# Nanobody substitutions against sporulation initiation phosphotransferase F

The target is sporulation initiation phosphotransferase F from Bacilli.

Target sequence: MKGKVLIVDDQFGIRILLNEVLQKEGYDTYQAANGVHALEIVTKYSPDLVLLDMKIPGMDGIEILKRMKVIDPDIRVIIMTAYGELDMIQEAKELGALTHFAKPFDIDDIRAAVKKYIPISTN

Starting nanobody (the binder, numbered sequentially along its chain): QVQLQESGGGLVQAGGSLRLSCAASGNIGSILFTGWYRQAPGKEREFVAGILSGGSTYYADSVKGRFTISRDNAKNTVYLQMNSLKPEDTAVYYCAVLLRENRGKLIVEEYWGQGTQVTVSS

Modelled complex:
């Protein structure tokens, strides 16, 4: 397996779409609909990379990112935001987010970013 | 742009049935997924049921066996048949679609409906 990817998005269809795309690339994938479940998965399964939707209703995406880094300082996070969220993007990058994507998104760009940022395993 | 028109909500007695409709219009392109979500007062919005373009269906455990999602491609409409309704099913129900742009890119865009109230009295 190429690595473990956690997909955090309250939109079920987005989670299923990204899950199928990334599984076809050979990754192990996990899904969470909210921040609480995402943090439980980080704790239990130690994913190598997280795709984190910052616009999940009822959740502070910056707080989730902070808590993920406390649980696993080496965790790699790519955030997904609405277009024009410059202050949020800057704050997330200061907290260690690797890059960001606006929604709507290009599937090929997500596939390429996961390949670029997921750690190389010595298997 | 895509417009979603939800209909079929209302007040119903426990044990009753309702059928929700989500009609998509405008530049609807390639619909990848249509889903129903619900939000009860004071609760987070949760997934209810969904259907992929290929026909595969998904259900939340709380509605499995009682609700059925279906699609009429000729009308670009997705239905949620809700049977054996319980007071716990009371919520605003939202339709959402994922589209793929057909302009040589694999852009995925989501659209949400305005919501329709479903109230189940005991």
């Amino acid at each position: 397996m190429k690595g473990k990817v956690l997909i955090v998005d309250d939109q079920f269809g987005i989670r299923i779409l990204l899950n199928e795309v990334l599984q076809k690339e050979g990754y192990d994938t996990y899904q969470a609909a909210n921040g609480v479940h995402a943090l439980e998965i980080v704790t239990k399964y130690s994913p190598d990379l997280v795709l984190l939707d910052m616009k999940i209703p009822g959740m502070d995406g910056i707080e989730i990112l902070k808590r993920m880094k406390v649980i696993d300082p080496d965790i790699r996070v790519i955030i997904m935001t609405a277009y024009g969220e410059l202050d949020m993007i800057q704050e997330a990058k200061e907290l260690g987010a690797l890059t960001h994507f606006a929604k709507p998104f290009d599937i090929d760009d997500i596939r390429a970013a996961v390949k670029k940022y997921i750690p190389i395993s010595t298997n | 742009q895509v417009q979603l028109q939800e209909s079929g909500g209302g007040l119903v007695q426990a044990g009753g049935s309702l059928r929700l409709s989500c009609a998509a219009s405008g530049n609807i392109g390639s619909i990848l997924f249509t889903g129903w979500y619900r939000q009860a007062p004071g609760k987070e919005r949760e997934f209810v049921a969904g259907i992929l373009s290929g026909g595969s269906t998904y259900y939340a455990d709380s509605v499995k066996g009682r609700f059925t999602i279906s699609r009429d491609n000729a009308k670009n409409t997705v239905y949620l048949q809700m049977n054996s309704l319980k007071p716990e099913d009371t919520a605003v129900y939202y339709c959402a679609v994922l589209l793929r742009e057909n302009r040589g890119k694999l852009i995925v865009e989501e659209y949400w409906g305005q919501g329709t109230q479903v109230t189940v009295s005991s």

All structures and binding outcomes described here are computed, and none is an experimental measurement.

## 1. L32K+F33L

The predicted binding verdict for L32K+F33L is a decline. In the binder's CDR1, L32 originally grazes target L17, while F33 rests against target F12 and G13. The mutant cannot be placed reliably on the target. Either the added charge or the lost aromatic ring could be unsuited to this largely nonpolar helix surface. The starting sequence remains the working design.

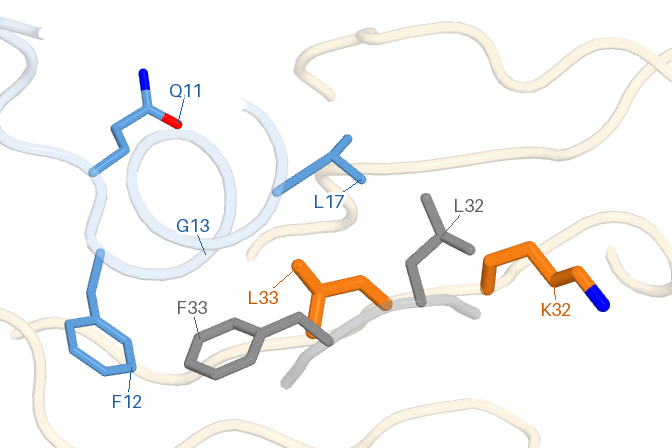
L32K+F33L near target Q11, F12, G13 and L17, with old side chains in gray, new ones in orange and target residues in blue. Only one of the repeated predictions is pictured each time, with dashes for its possible hydrogen bonds; only those that persist from model to model count as bonds in the text.

## 2. L98K+E109D

With L98K+E109D, the target is expected to be held more weakly. Before substitution, CDR3 residue L98 lies against target Q11, G13 and I14, and binder E109 meets target P104. No dependable binding arrangement emerges for the mutant. Burying a lysine in place of the leucine may be costly, although shortening the acidic side chain could also contribute. Neither substitution is kept.

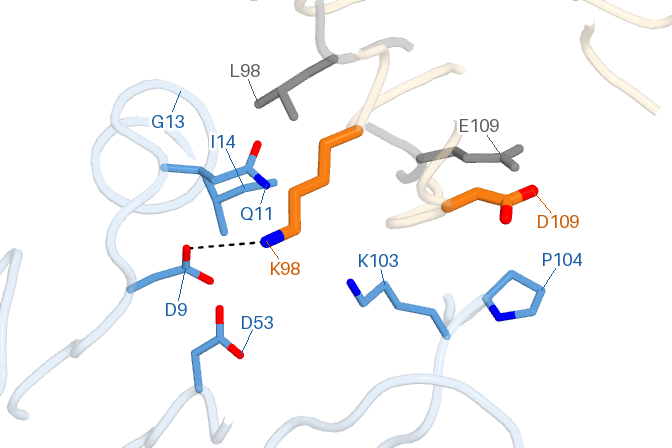
L98K+E109D with target Q11, G13, I14, K103 and P104.

## 3. L32Y+K105R+L106P

L32Y+K105R+L106P is predicted to favor complex formation strongly. Where leucine only grazed target L17, binder Y32 lies against it and hydrogen-bonds to target E20. In CDR3, R105 forms a salt bridge with target D106, whereas lysine had no stable partner. Binder P106 preserves the packing and backbone hydrogen bond with target I107 and adds contact with target D106, perhaps also stiffening the loop. The individual contributions cannot be separated, and the triple mutant becomes the working design.

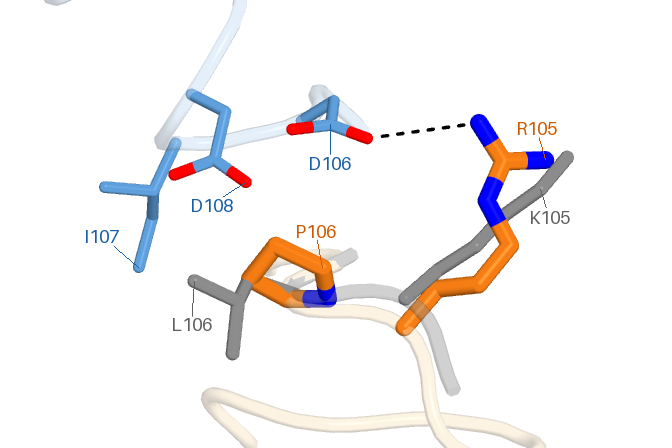
K105R+L106P beside target D106, I107 and D108.

## 4. E110L

E110L registers as a large loss for predicted binding. In the working design, this CDR3 glutamate only brushes target Q11 and I14, and leucine fits against both more closely, so the contacts do not explain the result. In the starting complex, however, E110 hydrogen-bonds to target Q11 and pairs with target K103, suggesting a polar role that leucine cannot fill. E110 is retained.

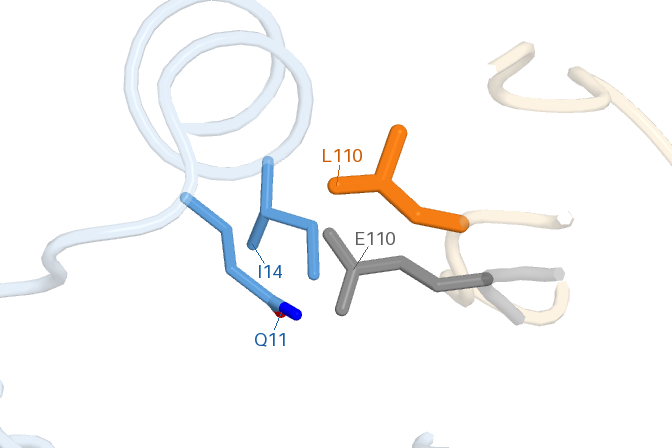
E110L beside target Q11 and I14.

## 5. Y58D+R100M

For Y58D+R100M, the computed verdict is weaker binding. CDR2 residue Y58 contacts target F12 and I16, whereas aspartate reaches only F12. In CDR3, M100 settles against target L17 and I107, the latter only lightly touched by arginine. Binder L98 also gains contact with target Q11, and binder R105 with target D106. Placing a small acid against nonpolar residues may outweigh these gains, but the loss of the arginine could matter too. The working design is unchanged.

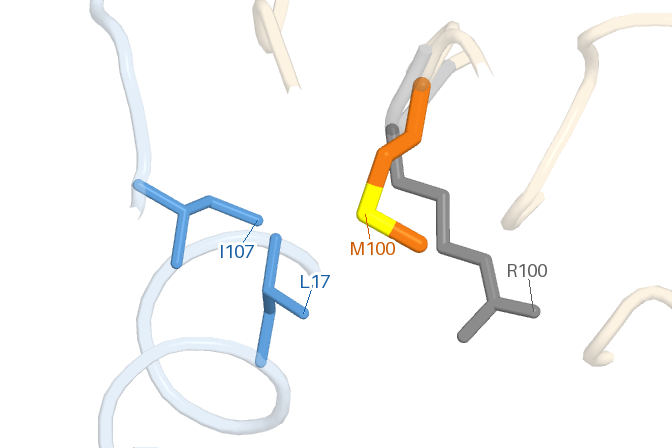
R100M beside target L17 and I107.

## 6. F33Y

With F33Y in place, the target should be held more tightly, according to the prediction. Both aromatic rings lie against target F12 and G13, and the added hydroxyl has no evident partner. Elsewhere, binder E110 gains a hydrogen bond to target Q11, while binder Y37 loses its packing with target F12 and binder Y58 with target I16. Any benefit therefore seems indirect. F33Y is carried forward.

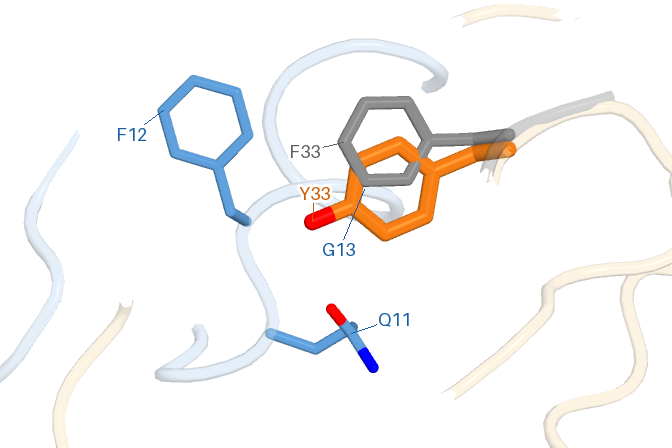
F33Y with target Q11, F12 and G13.

## 7. L98W+P106H

L98W+P106H is expected to disfavor complex formation strongly. In the working design, binder L98 fits against target G13 and I14, and binder P106 spans target D106, I107 and D108. The mutant yields no trustworthy model of the complex. Tryptophan may be too bulky to sit so near the target helix, and histidine removes proline's backbone constraint. Both substitutions are discarded.

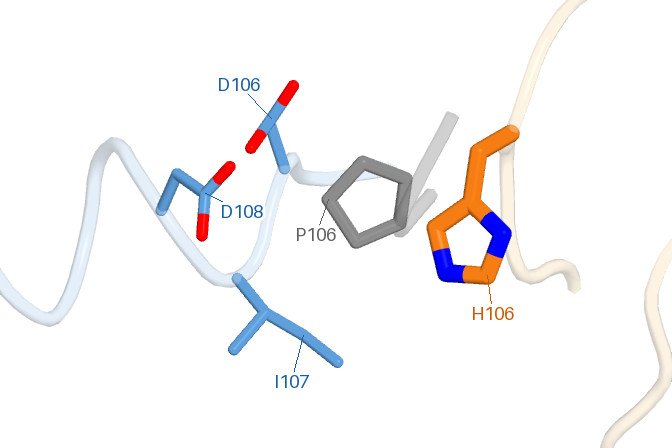
P106H near target D106, I107 and D108, with the mutant overlaid on the earlier design's pose.

## 8. P106S

P106S amounts to a loss for modelled binding. Serine maintains the packing and backbone hydrogen bond with target I107 but gives up proline's contacts with target D106 and D108. The neighboring binder I107 also loses contact with target F105. The proline ring apparently supplies surface and loop shape that a small, flexible residue does not, and it is retained.

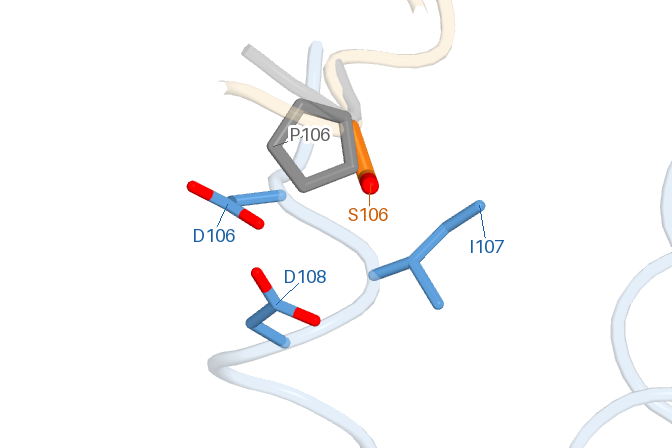
P106S beside target D106, I107 and D108.

## 9. P106K

The modelled verdict for P106K is poorer binding. Lysine keeps the backbone hydrogen bond and packing with target I107, but not the contacts with the flanking aspartates. Its positive charge also comes close to target R111. A new salt bridge between binder R105 and target D109 apparently fails to offset the lost ring and possible repulsion. Proline stays in the working design.

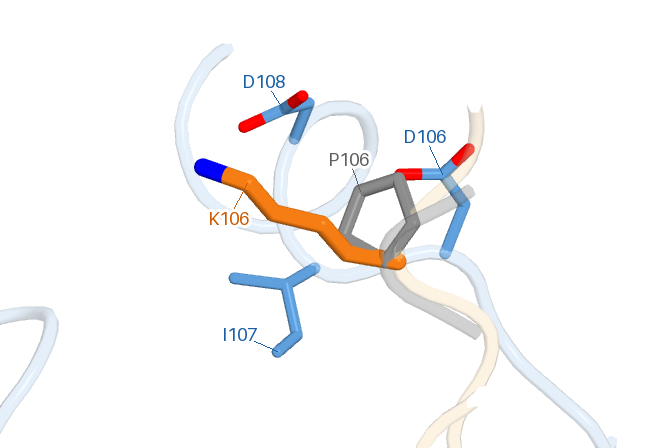
P106K beside target D106, I107 and D108.

## 10. E109V+E110M

Should E109V+E110M be adopted, the target is predicted to be held far more weakly. Binder V109 contacts target P104 as glutamate did. Binder M110 still touches target Q11 but loses glutamate's hydrogen bond to it, and framework Y37 loses its own hydrogen bond to Q11. Binder P106 slips away from target D106, while binder L98 gains target L17. Together with E110L, this points to position 110 as the likelier cause. The mutant is set aside.

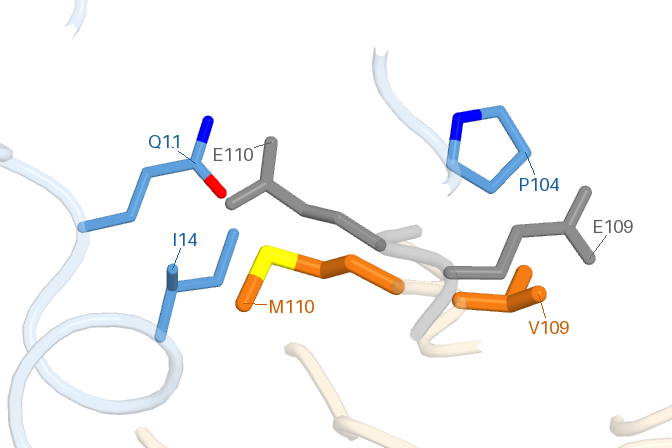
E109V+E110M with target Q11, I14 and P104.

## 11. I107L

I107L is computed to disfavor complex formation. Isoleucine at this CDR3 position lies along target F105 and D106, and leucine contacts both as well as target P104. Binder E110 meanwhile loses its packing against target Q11. The local contacts offer little explanation, although a β-branched residue may better support the extended backbone that pairs with the target here. Isoleucine is kept.

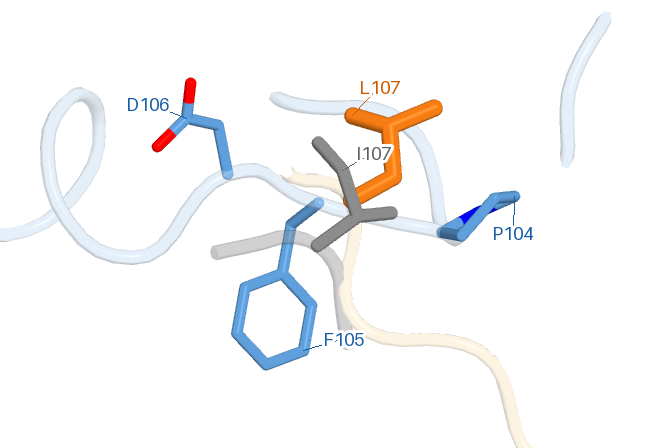
I107L along target P104, F105 and D106.

## 12. L99V+P106L

In the predictions, L99V+P106L is a large loss for binding. Binder position 99 makes no persistent target contact with either side chain. Binder L106 retains the backbone hydrogen bond and packing with target I107 but loses target D106 and D108, and binder E110 no longer rests against target Q11. The pattern resembles the other proline replacements, though valine may add an indirect effect on CDR3 shape. Neither substitution is adopted.

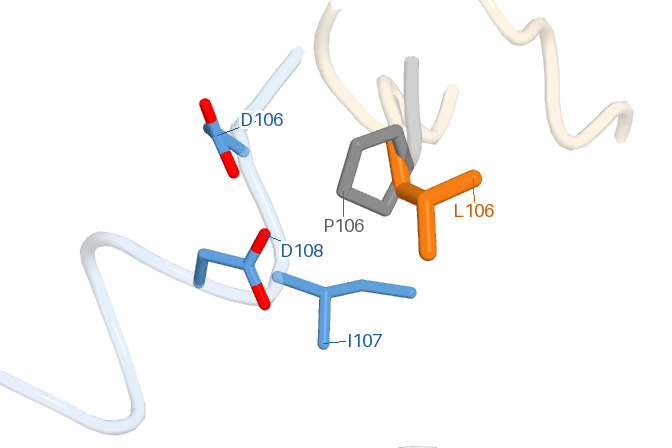
P106L beside target D106, I107 and D108.

## 13. Y32N

The predicted verdict for Y32N is much weaker binding. Binder Y32 covers target L17 and hydrogen-bonds to target E20, whereas asparagine makes no lasting contact. Binder R100 also loses its contact with target L17. Polarity alone seems insufficient: tyrosine offers both a nonpolar face and the reach to present a hydroxyl to the glutamate. Y32 is retained.

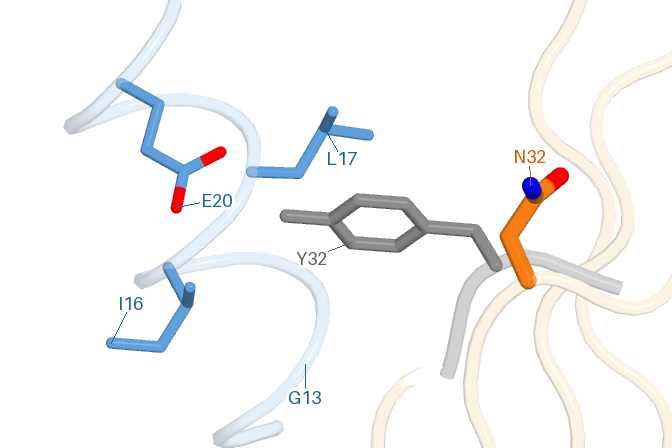
Y32N with target G13, I16, L17 and E20.

## 14. L98I+E109R

With L98I+E109R, the target is expected to be held more tightly. Binder I98 preserves leucine's contacts with target G13 and I14 and adds target Q11. Binder R109 meets target P104 as glutamate did, while binder R105 gains packing against target D106 and a salt bridge to target D109. A closer fit at position 98 and a more positive CDR3 near the target's aspartates are both plausible causes. The pair enters the working design.

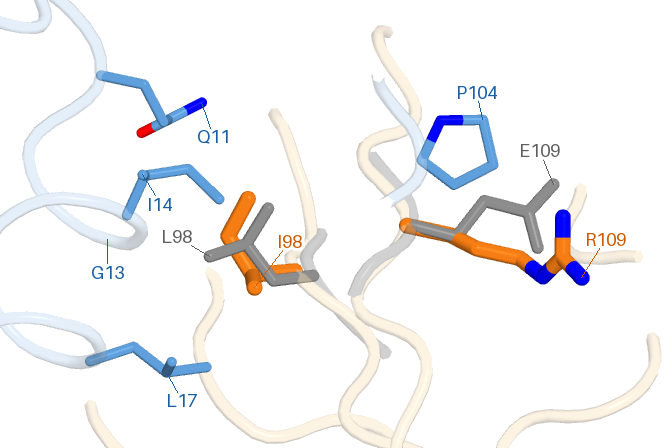
L98I+E109R with target Q11, G13, I14, L17 and P104.

## 15. Y33F

Y33F is predicted to leave complex formation essentially unaffected. Phenylalanine lies against target F12 and G13 just as tyrosine does, although binder E110 loses its packing with target Q11. The ring seems to be the main requirement, and the earlier advantage of the hydroxyl may depend on the surrounding sequence. The working design keeps Y33.

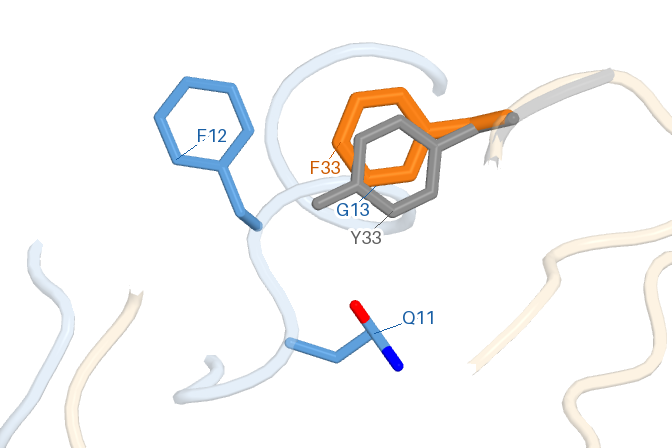
Y33F with target Q11, F12 and G13.

## 16. Y32D+P106L+E110L

Y32D+P106L+E110L comes out as a large loss for computed binding. Binder D32 only skims target L17, and an acid replaces the hydrogen-bond donor for target E20. Binder L106 keeps its hold on target I107 but loses D106 and D108, and binder L110 touches target Q11 without hydrogen-bonding to it.

The interface also shifts. Binder Y33 trades target F12 for I16, binder L52 gains target L17 and E20, and binder Y37 disengages from target Q11. Each substituted position has also proved sensitive on its own, so all three may contribute. The mutant is not carried forward.

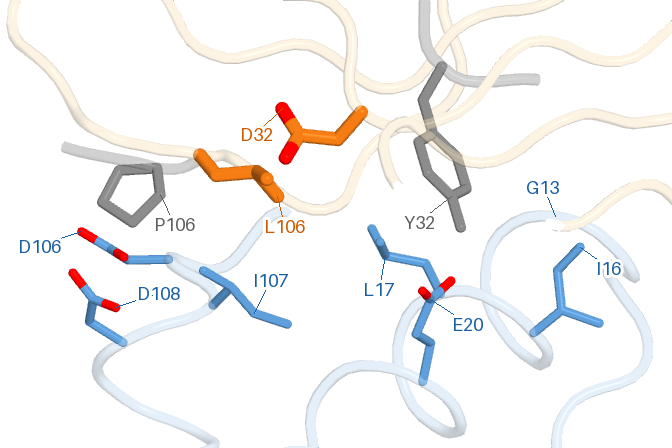
Y32D+P106L with target L17, E20, D106, I107 and D108.

## Final design

The best design is mutant 14, which carries L32Y+F33Y+L98I+K105R+L106P+E109R relative to the start. Its interface is modelled with confidence, and its predicted binding is far better than that of the starting nanobody.

Final sequence: QVQLQESGGGLVQAGGSLRLSCAASGNIGSIYYTGWYRQAPGKEREFVAGILSGGSTYYADSVKGRFTISRDNAKNTVYLQMNSLKPEDTAVYYCAVILRENRGRPIVREYWGQGTQVTVSS

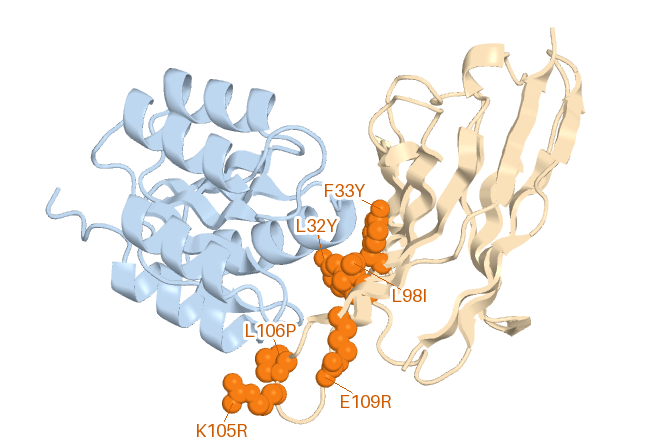
The final complex, with the target in pale blue, the binder in pale orange and side chains that differ from the start as orange spheres.

## What the target wants from a binder

Along the target helix from F12 to E20, the predictions favor tyrosine at binder position 32 to span target L17 and E20, an aromatic ring at 33, and a medium-sized aliphatic residue at 98. Binder F47, L52 and Y58 cover target F12 and I16, and binder R100 contacts target L17 and pairs with E20. Beside this helix, glutamate is favored at binder position 110, joining Y37 in hydrogen-bonding to target Q11. Framework E44 and R45, never substituted, meet target P57 and D10, respectively.

Along target P104 to D109, the models favor backbone pairing, from binder P106 to target I107 and from binder V108 to target F105. Proline is the preferred residue at binder position 106, and isoleucine outperforms leucine at 107. Arginine at binder 105 engages target D106 and D109, and arginine suits 109, although neither was tested alone.

The predictions argue against short polar residues at binder position 32, nonpolar residues at 110 and replacement of P106. Charged or bulky residues at 98 and aspartate at 58 also look unfavorable, though that evidence comes only from double mutants. Added nonpolar contact does not by itself ensure better predicted binding to this target.